Scientist: The target is a putative S-adenosylmethionine-dependent methyltransferase, and the binder is an 83-residue minibinder.

The target sequence is: MKYLGLDLVIYPSVYEPAEDSFLLANAAMKLRGKILEIGCGSGIVSLICAREGGNVLGVDVNPEAVKCAKINAKRNKIKSVQFIESDLFSNVPKQQFDAILFNPPYLPTSREEVIEGDLNLAFDGGPDGLSVIKQFLNHVDSYLKPGGVLLIILSSLTNEKAIIRKLQEMGYKINFIAQEKFFFEKLYLTKATKP

The starting binder is: QKMNIKNVMTPEFIKSIKEFAKILKFDESEETAEKVKELLKKLLKKMPDNPDAQILLKYVSESSPKEIIVFVKNAASVIRKMQ

Where do they meet?

Colleague: Mostly on target loops. These present Phe182, Phe183, Phe184, Leu157, Tyr15 and Tyr106, with acidic residues such as Asp20 and Glu185 nearby. The binder's fourth helix makes most of the contacts. All the structures and outcomes here are computational predictions, not measurements.

Scientist: Binder Asn74, in helix 4, rests against the target's Phe182 and Phe184 and hydrogen-bonds to Glu185. Is N74F predicted to bind less well than the starting design?

Colleague: Yes, much weaker binding is predicted. The mutant has no reliable bound position, perhaps because phenylalanine cannot donate a hydrogen bond to that glutamate.

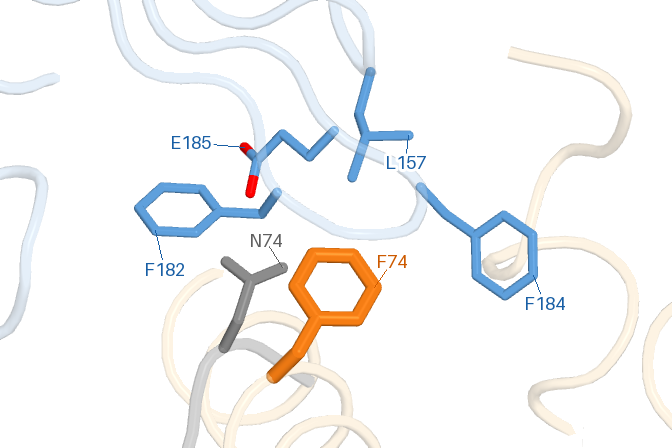
N74F is shown with the old side chain gray, the new one orange, and target Phe182, Phe184 and Glu185 blue. Only one of the repeated predictions is pictured each time, with dashes for its possible hydrogen bonds; the text goes by what most predictions agree on, which may be fewer bonds.

Scientist: On the same helix, Lys81 lies against the target's Tyr15 and Tyr106, forms a salt bridge with Asp20, and hydrogen-bonds to Asn103 and the backbones of Pro104 and Tyr106. With K81H, does the binder hold on any differently?

Colleague: Yes, its predicted hold is far weaker, and its placement becomes uncertain. Histidine is shorter and mostly neutral, so it probably cannot replace lysine's charged tip.

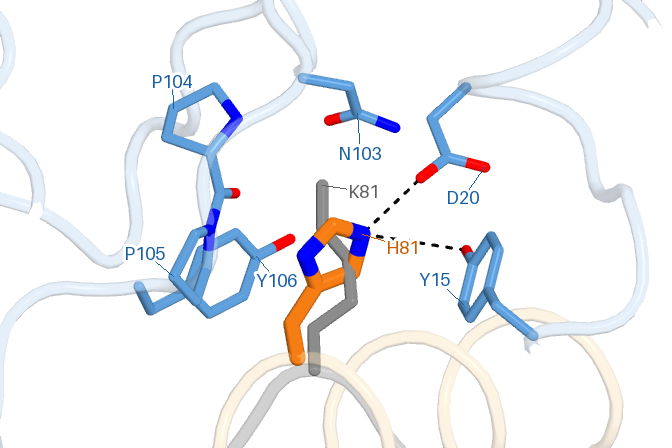
K81H is shown with target Tyr15, Asp20, Asn103 and Tyr106.

Scientist: Binder Tyr59, in helix 3, leans on the target's Phe183. Does Y59M make the binder stickier?

Colleague: No, far less sticky in the prediction, with no dependable docking arrangement. A flexible methionine may be a poor substitute for tyrosine's flat ring.

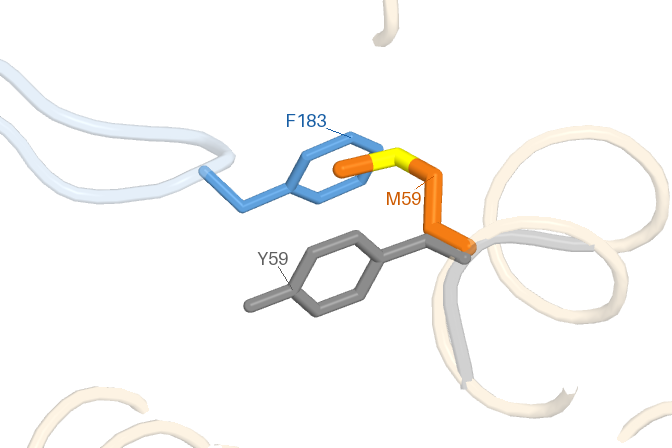
Y59M is overlaid on the earlier design's pose beside target Phe183.

Scientist: Binder Phe71, in helix 4, touches the target's Phe184. Should we expect F71Y to bind less well?

Colleague: Yes, far weaker binding is expected, and no convincing complex emerges. Tyrosine adds only a hydroxyl, which may be hard to accommodate in a snug, nonpolar spot.

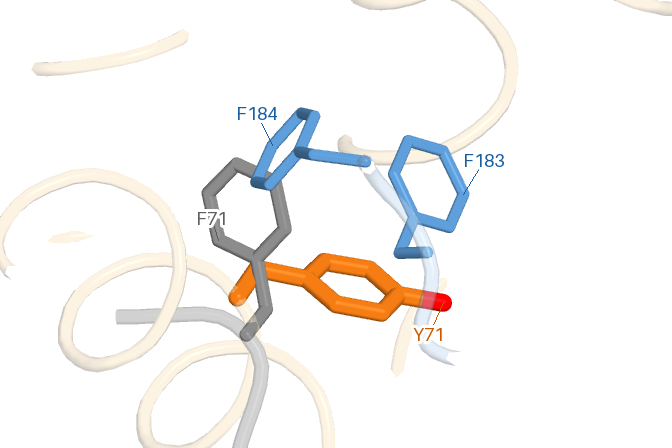
F71Y is shown with target Phe183 and Phe184.

Scientist: Near the end of that helix, Arg80 sits against the target's Tyr15. If we swap in R80Q, does the hold change?

Colleague: Yes, the binder is predicted to hold on far better, and this mutant becomes the current lead. Gln80 still touches Tyr15, while binder Lys81 loses its bond to the target's Pro104 backbone. Those contacts don't explain the gain.

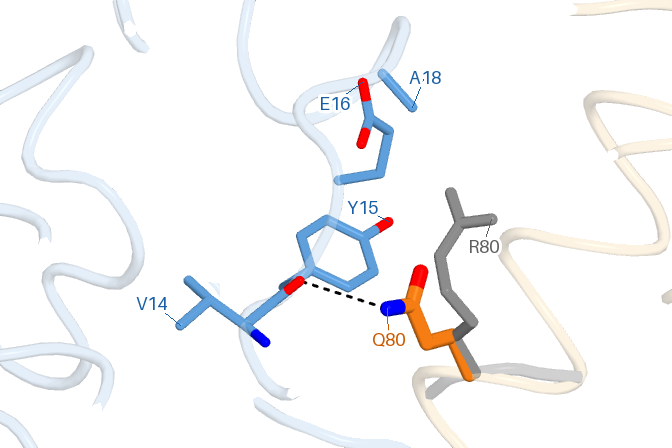
R80Q is shown with target Val14, Tyr15, Glu16 and Ala18.

Scientist: Does shortening that glutamine beside the target's Tyr15, with Q80N, make the binder stickier?

Colleague: No, it is computed to be less sticky, so Gln80 stays. Asparagine also touches Tyr15, leaving the cause unclear, though its amide has less reach.

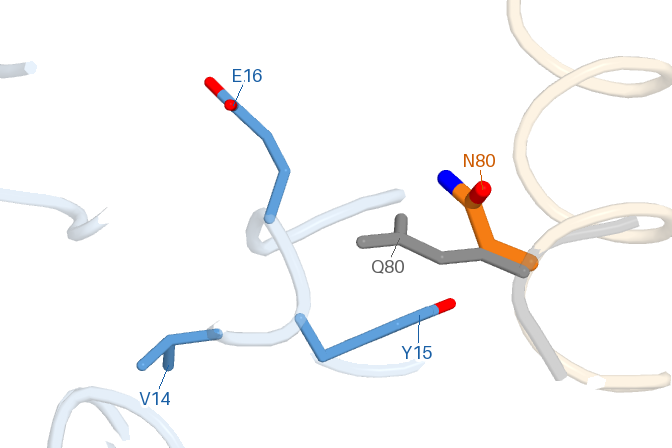
Q80N is shown with target Val14, Tyr15 and Glu16.

Scientist: Lys6, in a binder loop, touches the target's Leu157 and hydrogen-bonds to its backbone. Would K6L be expected to bind less well than the current lead?

Colleague: No, comparable binding is predicted, and the lead is unchanged. Leu6 makes no lasting contact with the target, which suggests the lysine's contacts are dispensable.

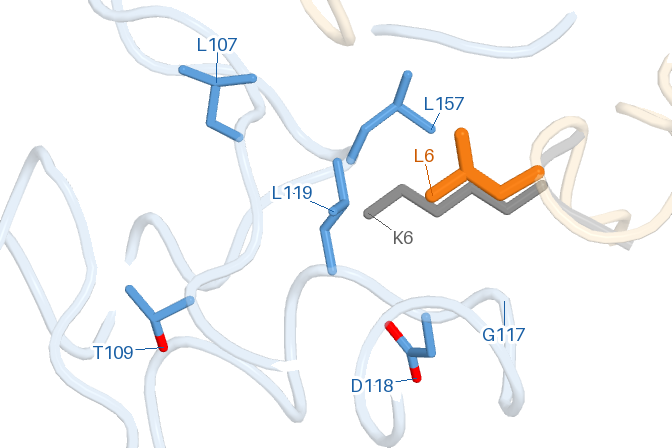
K6L is shown with target Leu107, Thr109, Asp118 and Leu157.

Scientist: K6Y+V78Y changes that same lysine along with helix 4's Val78, which nestles against the target's Tyr106, Leu157 and Phe184. Does the binder hold on any differently?

Colleague: Yes, its modelled hold weakens. Tyr6 meets the target's Pro108 and Tyr78 keeps valine's partners, but binder Ile5 loses touch with Leu157. Added bulk may be responsible, though neither mutation can be blamed individually.

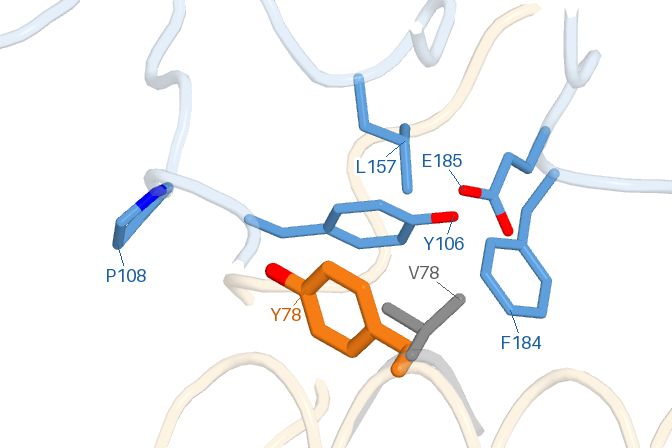
V78Y is shown with target Tyr106, Leu157 and Phe184.

Scientist: Back to binder Lys81, with its salt bridge to the target's Asp20 and hydrogen bond to Asn103. Does K81L make the binder stickier?

Colleague: No, it is predicted to be much less sticky and cannot be placed reliably. Leucine offers hydrocarbon to the target's tyrosines but no charge. Taken with histidine, this suggests the position needs both length and a positive tip.

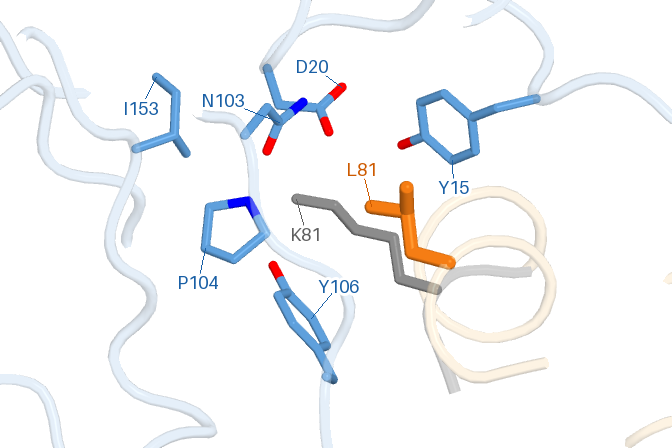
K81L is overlaid on the earlier design's pose with target Tyr15, Asp20, Asn103 and Tyr106.

Scientist: Binder Leu56, in helix 3, contacts the target's Phe183. Would you expect L56A to weaken binding?

Colleague: No, similar binding is expected, and the current lead keeps leucine. Ala56 only grazes Phe183, and binder Val78 loses the target's Phe184. However, binder Phe71 picks up Phe183 and Lys81 regains its bond to the target's Pro104 backbone, which may compensate.

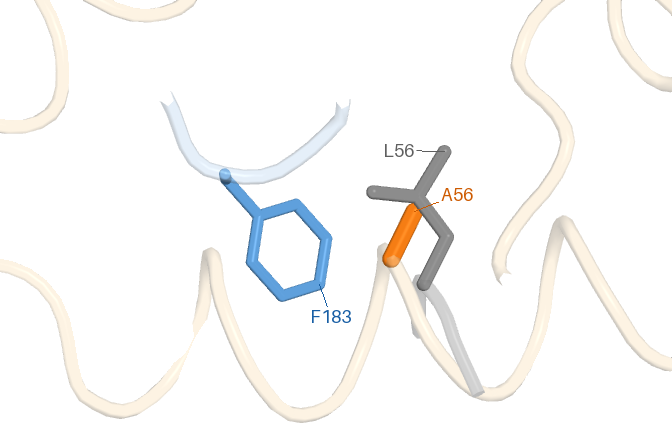
L56A is shown with target Phe183.

Scientist: Y59I+N74D replaces the binder's tyrosine against target Phe183 and its asparagine bonded to target Glu185. Is the hold any different?

Colleague: Yes, the predicted hold drops sharply, leaving no trustworthy bound structure. Aspartate could repel Glu185, and isoleucine gives up an aromatic contact. Either or both could matter.

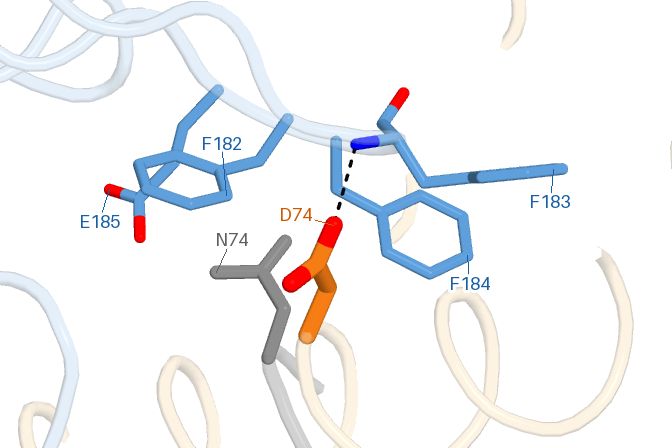
N74D is shown with target Phe182, Phe183, Phe184 and Glu185.

Scientist: Ile55, in binder helix 3, just brushes the target's Phe183, while Ala75, in helix 4, sits against its Phe184. Does I55F+A75L make the binder stickier?

Colleague: No, less sticky, according to the prediction. Phe55 now rests on Phe183, Leu75 keeps the Phe184 contact, and binder Lys81 regains its bond to the target's Pro104 backbone. The contacts don't account for the decline, so touching more is no guarantee of improvement.

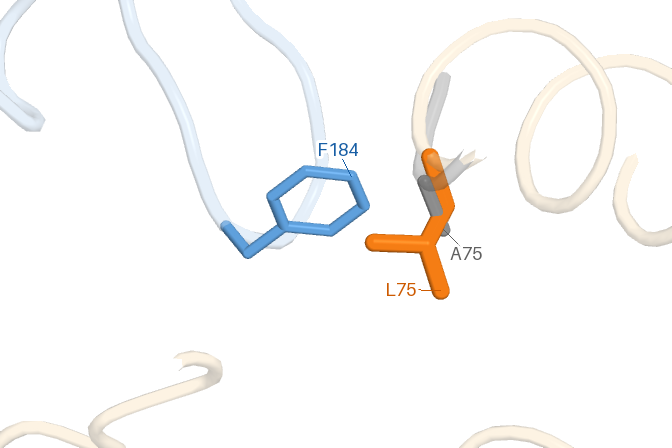
A75L is shown with target Phe184.

Scientist: The current lead still has Asn74 against the target's Phe182, Phe184 and Glu185. Would N74W be expected to bind less well?

Colleague: No, better binding is predicted, and N74W joins R80Q in the current lead. Trp74 keeps those partners and reaches the target's Ala18, Glu19, Asp20 and Leu187, although binder Val78 loses target Leu157. Unlike phenylalanine, tryptophan has a ring NH, which probably lets it fill the space while preserving the hydrogen bond to Glu185.

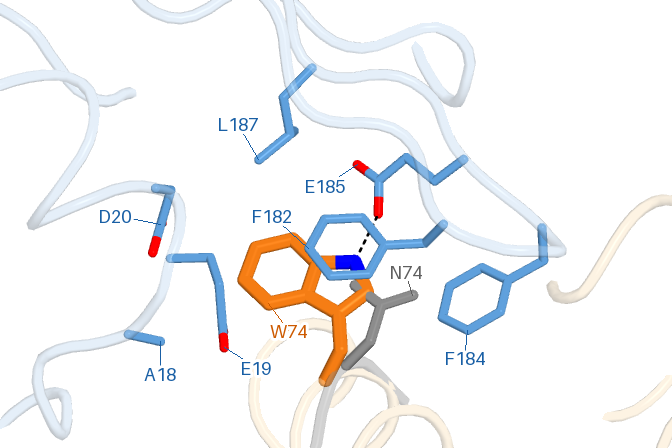
N74W is shown with target Ala18, Glu19, Asp20, Phe182, Phe184, Glu185 and Leu187.

Scientist: K6F+V70R replaces the loop lysine at the target's Leu157 and helix 4's Val70, which touches the target's Phe182. Does the binder hold on differently?

Colleague: Yes, it is computed to hold less well. Phe6 touches the target's Tyr106 and Leu157, and Arg70 its Phe183. The whole binder shifts: its Met3 and Leu56 leave Phe183, its Ile5 leaves target Phe184, and its Leu56 and Tyr59 move onto Phe184. That rearrangement may be the cost, but this pair alone cannot say which mutation causes it.

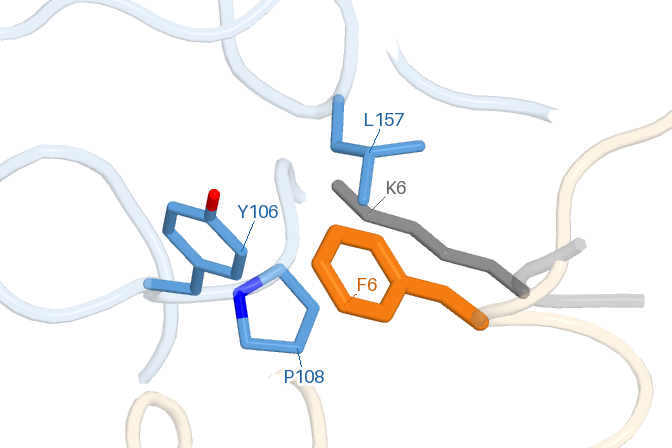
K6F is shown with target Tyr106, Pro108 and Leu157.

Scientist: Does K6F alone, replacing the lysine bonded to the target's Leu157 backbone, make the current lead stickier?

Colleague: No, the modelled mutant is far less sticky. Phe6 lies against the target's Tyr106, Pro108 and Leu157, and a similar shift follows. Since leucine is tolerated here, the ring probably draws the binder out of position. The double mutant suffers less, hinting that V70R softens the damage.

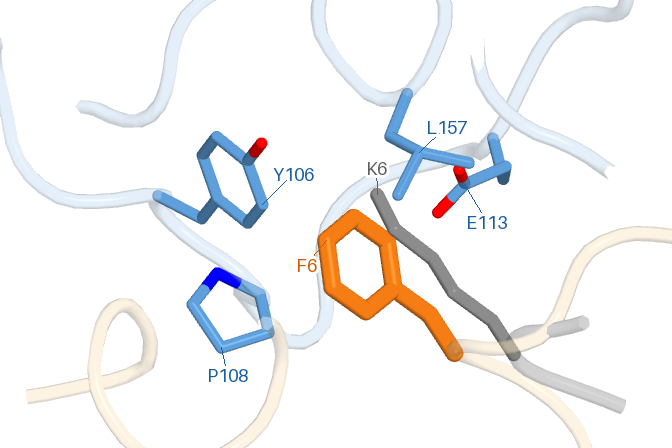
K6F is shown with target Tyr106, Pro108, Glu113 and Leu157.

Scientist: In the current lead, Gln80 touches the target's Tyr15 and now also hydrogen-bonds to the backbones of its Val14 and Glu16. Binder Tyr59 still meets target Phe183. Is Y59W+Q80N expected to bind less well?

Colleague: Yes, much weaker binding is predicted. Trp59 stays on Phe183 and Asn80 on Tyr15, but the backbone bonds disappear. Shorter reach would fit the earlier Q80N result, and the larger ring may add a penalty of its own.

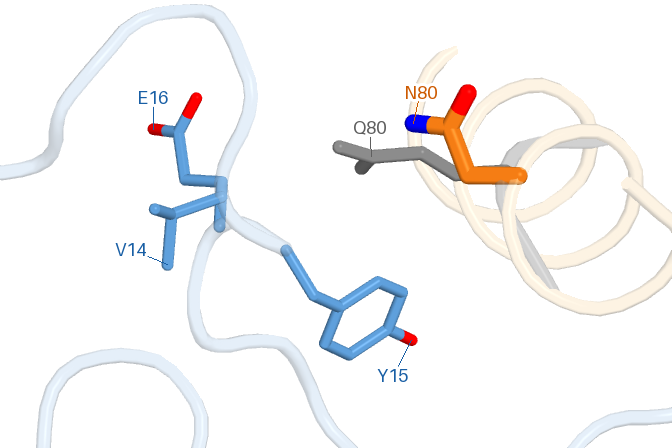
Q80N is shown with target Val14, Tyr15 and Glu16.

Scientist: Binder Val70 touches the target's Phe182, while Trp74 spans its Phe182, Phe184 and the acidic Glu19, Asp20 and Glu185. Does V70R+W74R make the binder stickier?

Colleague: Yes, it is predicted to be far stickier and becomes the current lead. Arg70 keeps Phe182, forms a salt bridge with the target's Glu180 and hydrogen-bonds to its Lys181 backbone. Arg74 forms salt bridges with the target's Glu19, Asp20 and Glu185, hydrogen-bonds to Tyr106, and lies along Phe182, Phe184 and Leu187. Binder Val78 and Lys81 recover target Leu157 and Pro104, respectively. Arginine plausibly suits both spots because its long stem crosses aromatic rings to deliver a positive charge to acids, though the credit belongs to the pair.

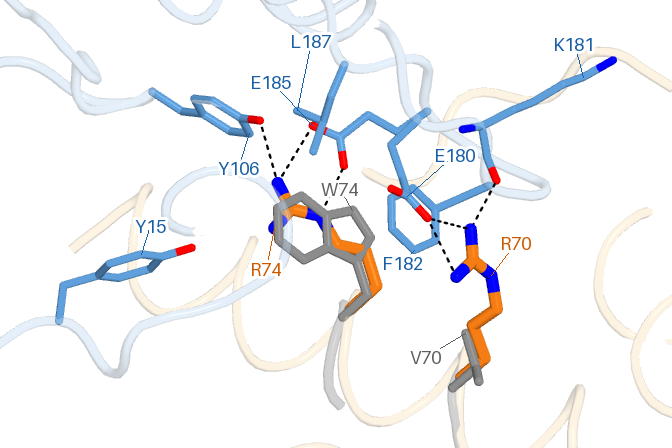
V70R+W74R is shown with target Tyr106, Glu180, Lys181, Phe182, Glu185 and Leu187.

Scientist: Which design is best overall?

Colleague: That one, which is V70R+N74R+R80Q relative to the start. It is predicted to bind far better than the starting design, with a confidently modelled interface.

Its sequence is: QKMNIKNVMTPEFIKSIKEFAKILKFDESEETAEKVKELLKKLLKKMPDNPDAQILLKYVSESSPKEIIRFVKRAASVIQKMQ

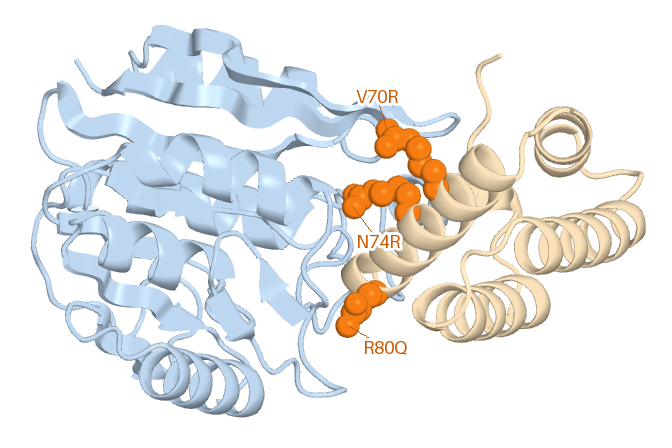
The final complex is shown with the target pale blue, the binder pale orange, and side chains that differ from the start as orange spheres.

Scientist: So what does this target want from a binder?

Colleague: The predictions favor a fourth helix that serves both the target's aromatic rings and its acids. On the binder, that means long, positive side chains: Arg70 and Arg74 together, plus Lys81. Position 74 appears to need a hydrogen-bond donor for target Glu185, and position 80 does best with glutamine, which can reach the backbone around target Tyr15. Binder Tyr59 and Phe71 are best kept against target Phe183 and Phe184, with compact Ala75 and Val78 alongside, while position 56 tolerates trimming.

They disfavor an aromatic ring at binder position 6, phenylalanine or aspartate at 74, a hydroxyl on Phe71, shortening Gln80, and removing the charge at 81. Simply adding bulk around the target's phenylalanines is unreliable. The strongest predicted binding comes where side chains lie across those rings and also find a polar partner beyond them.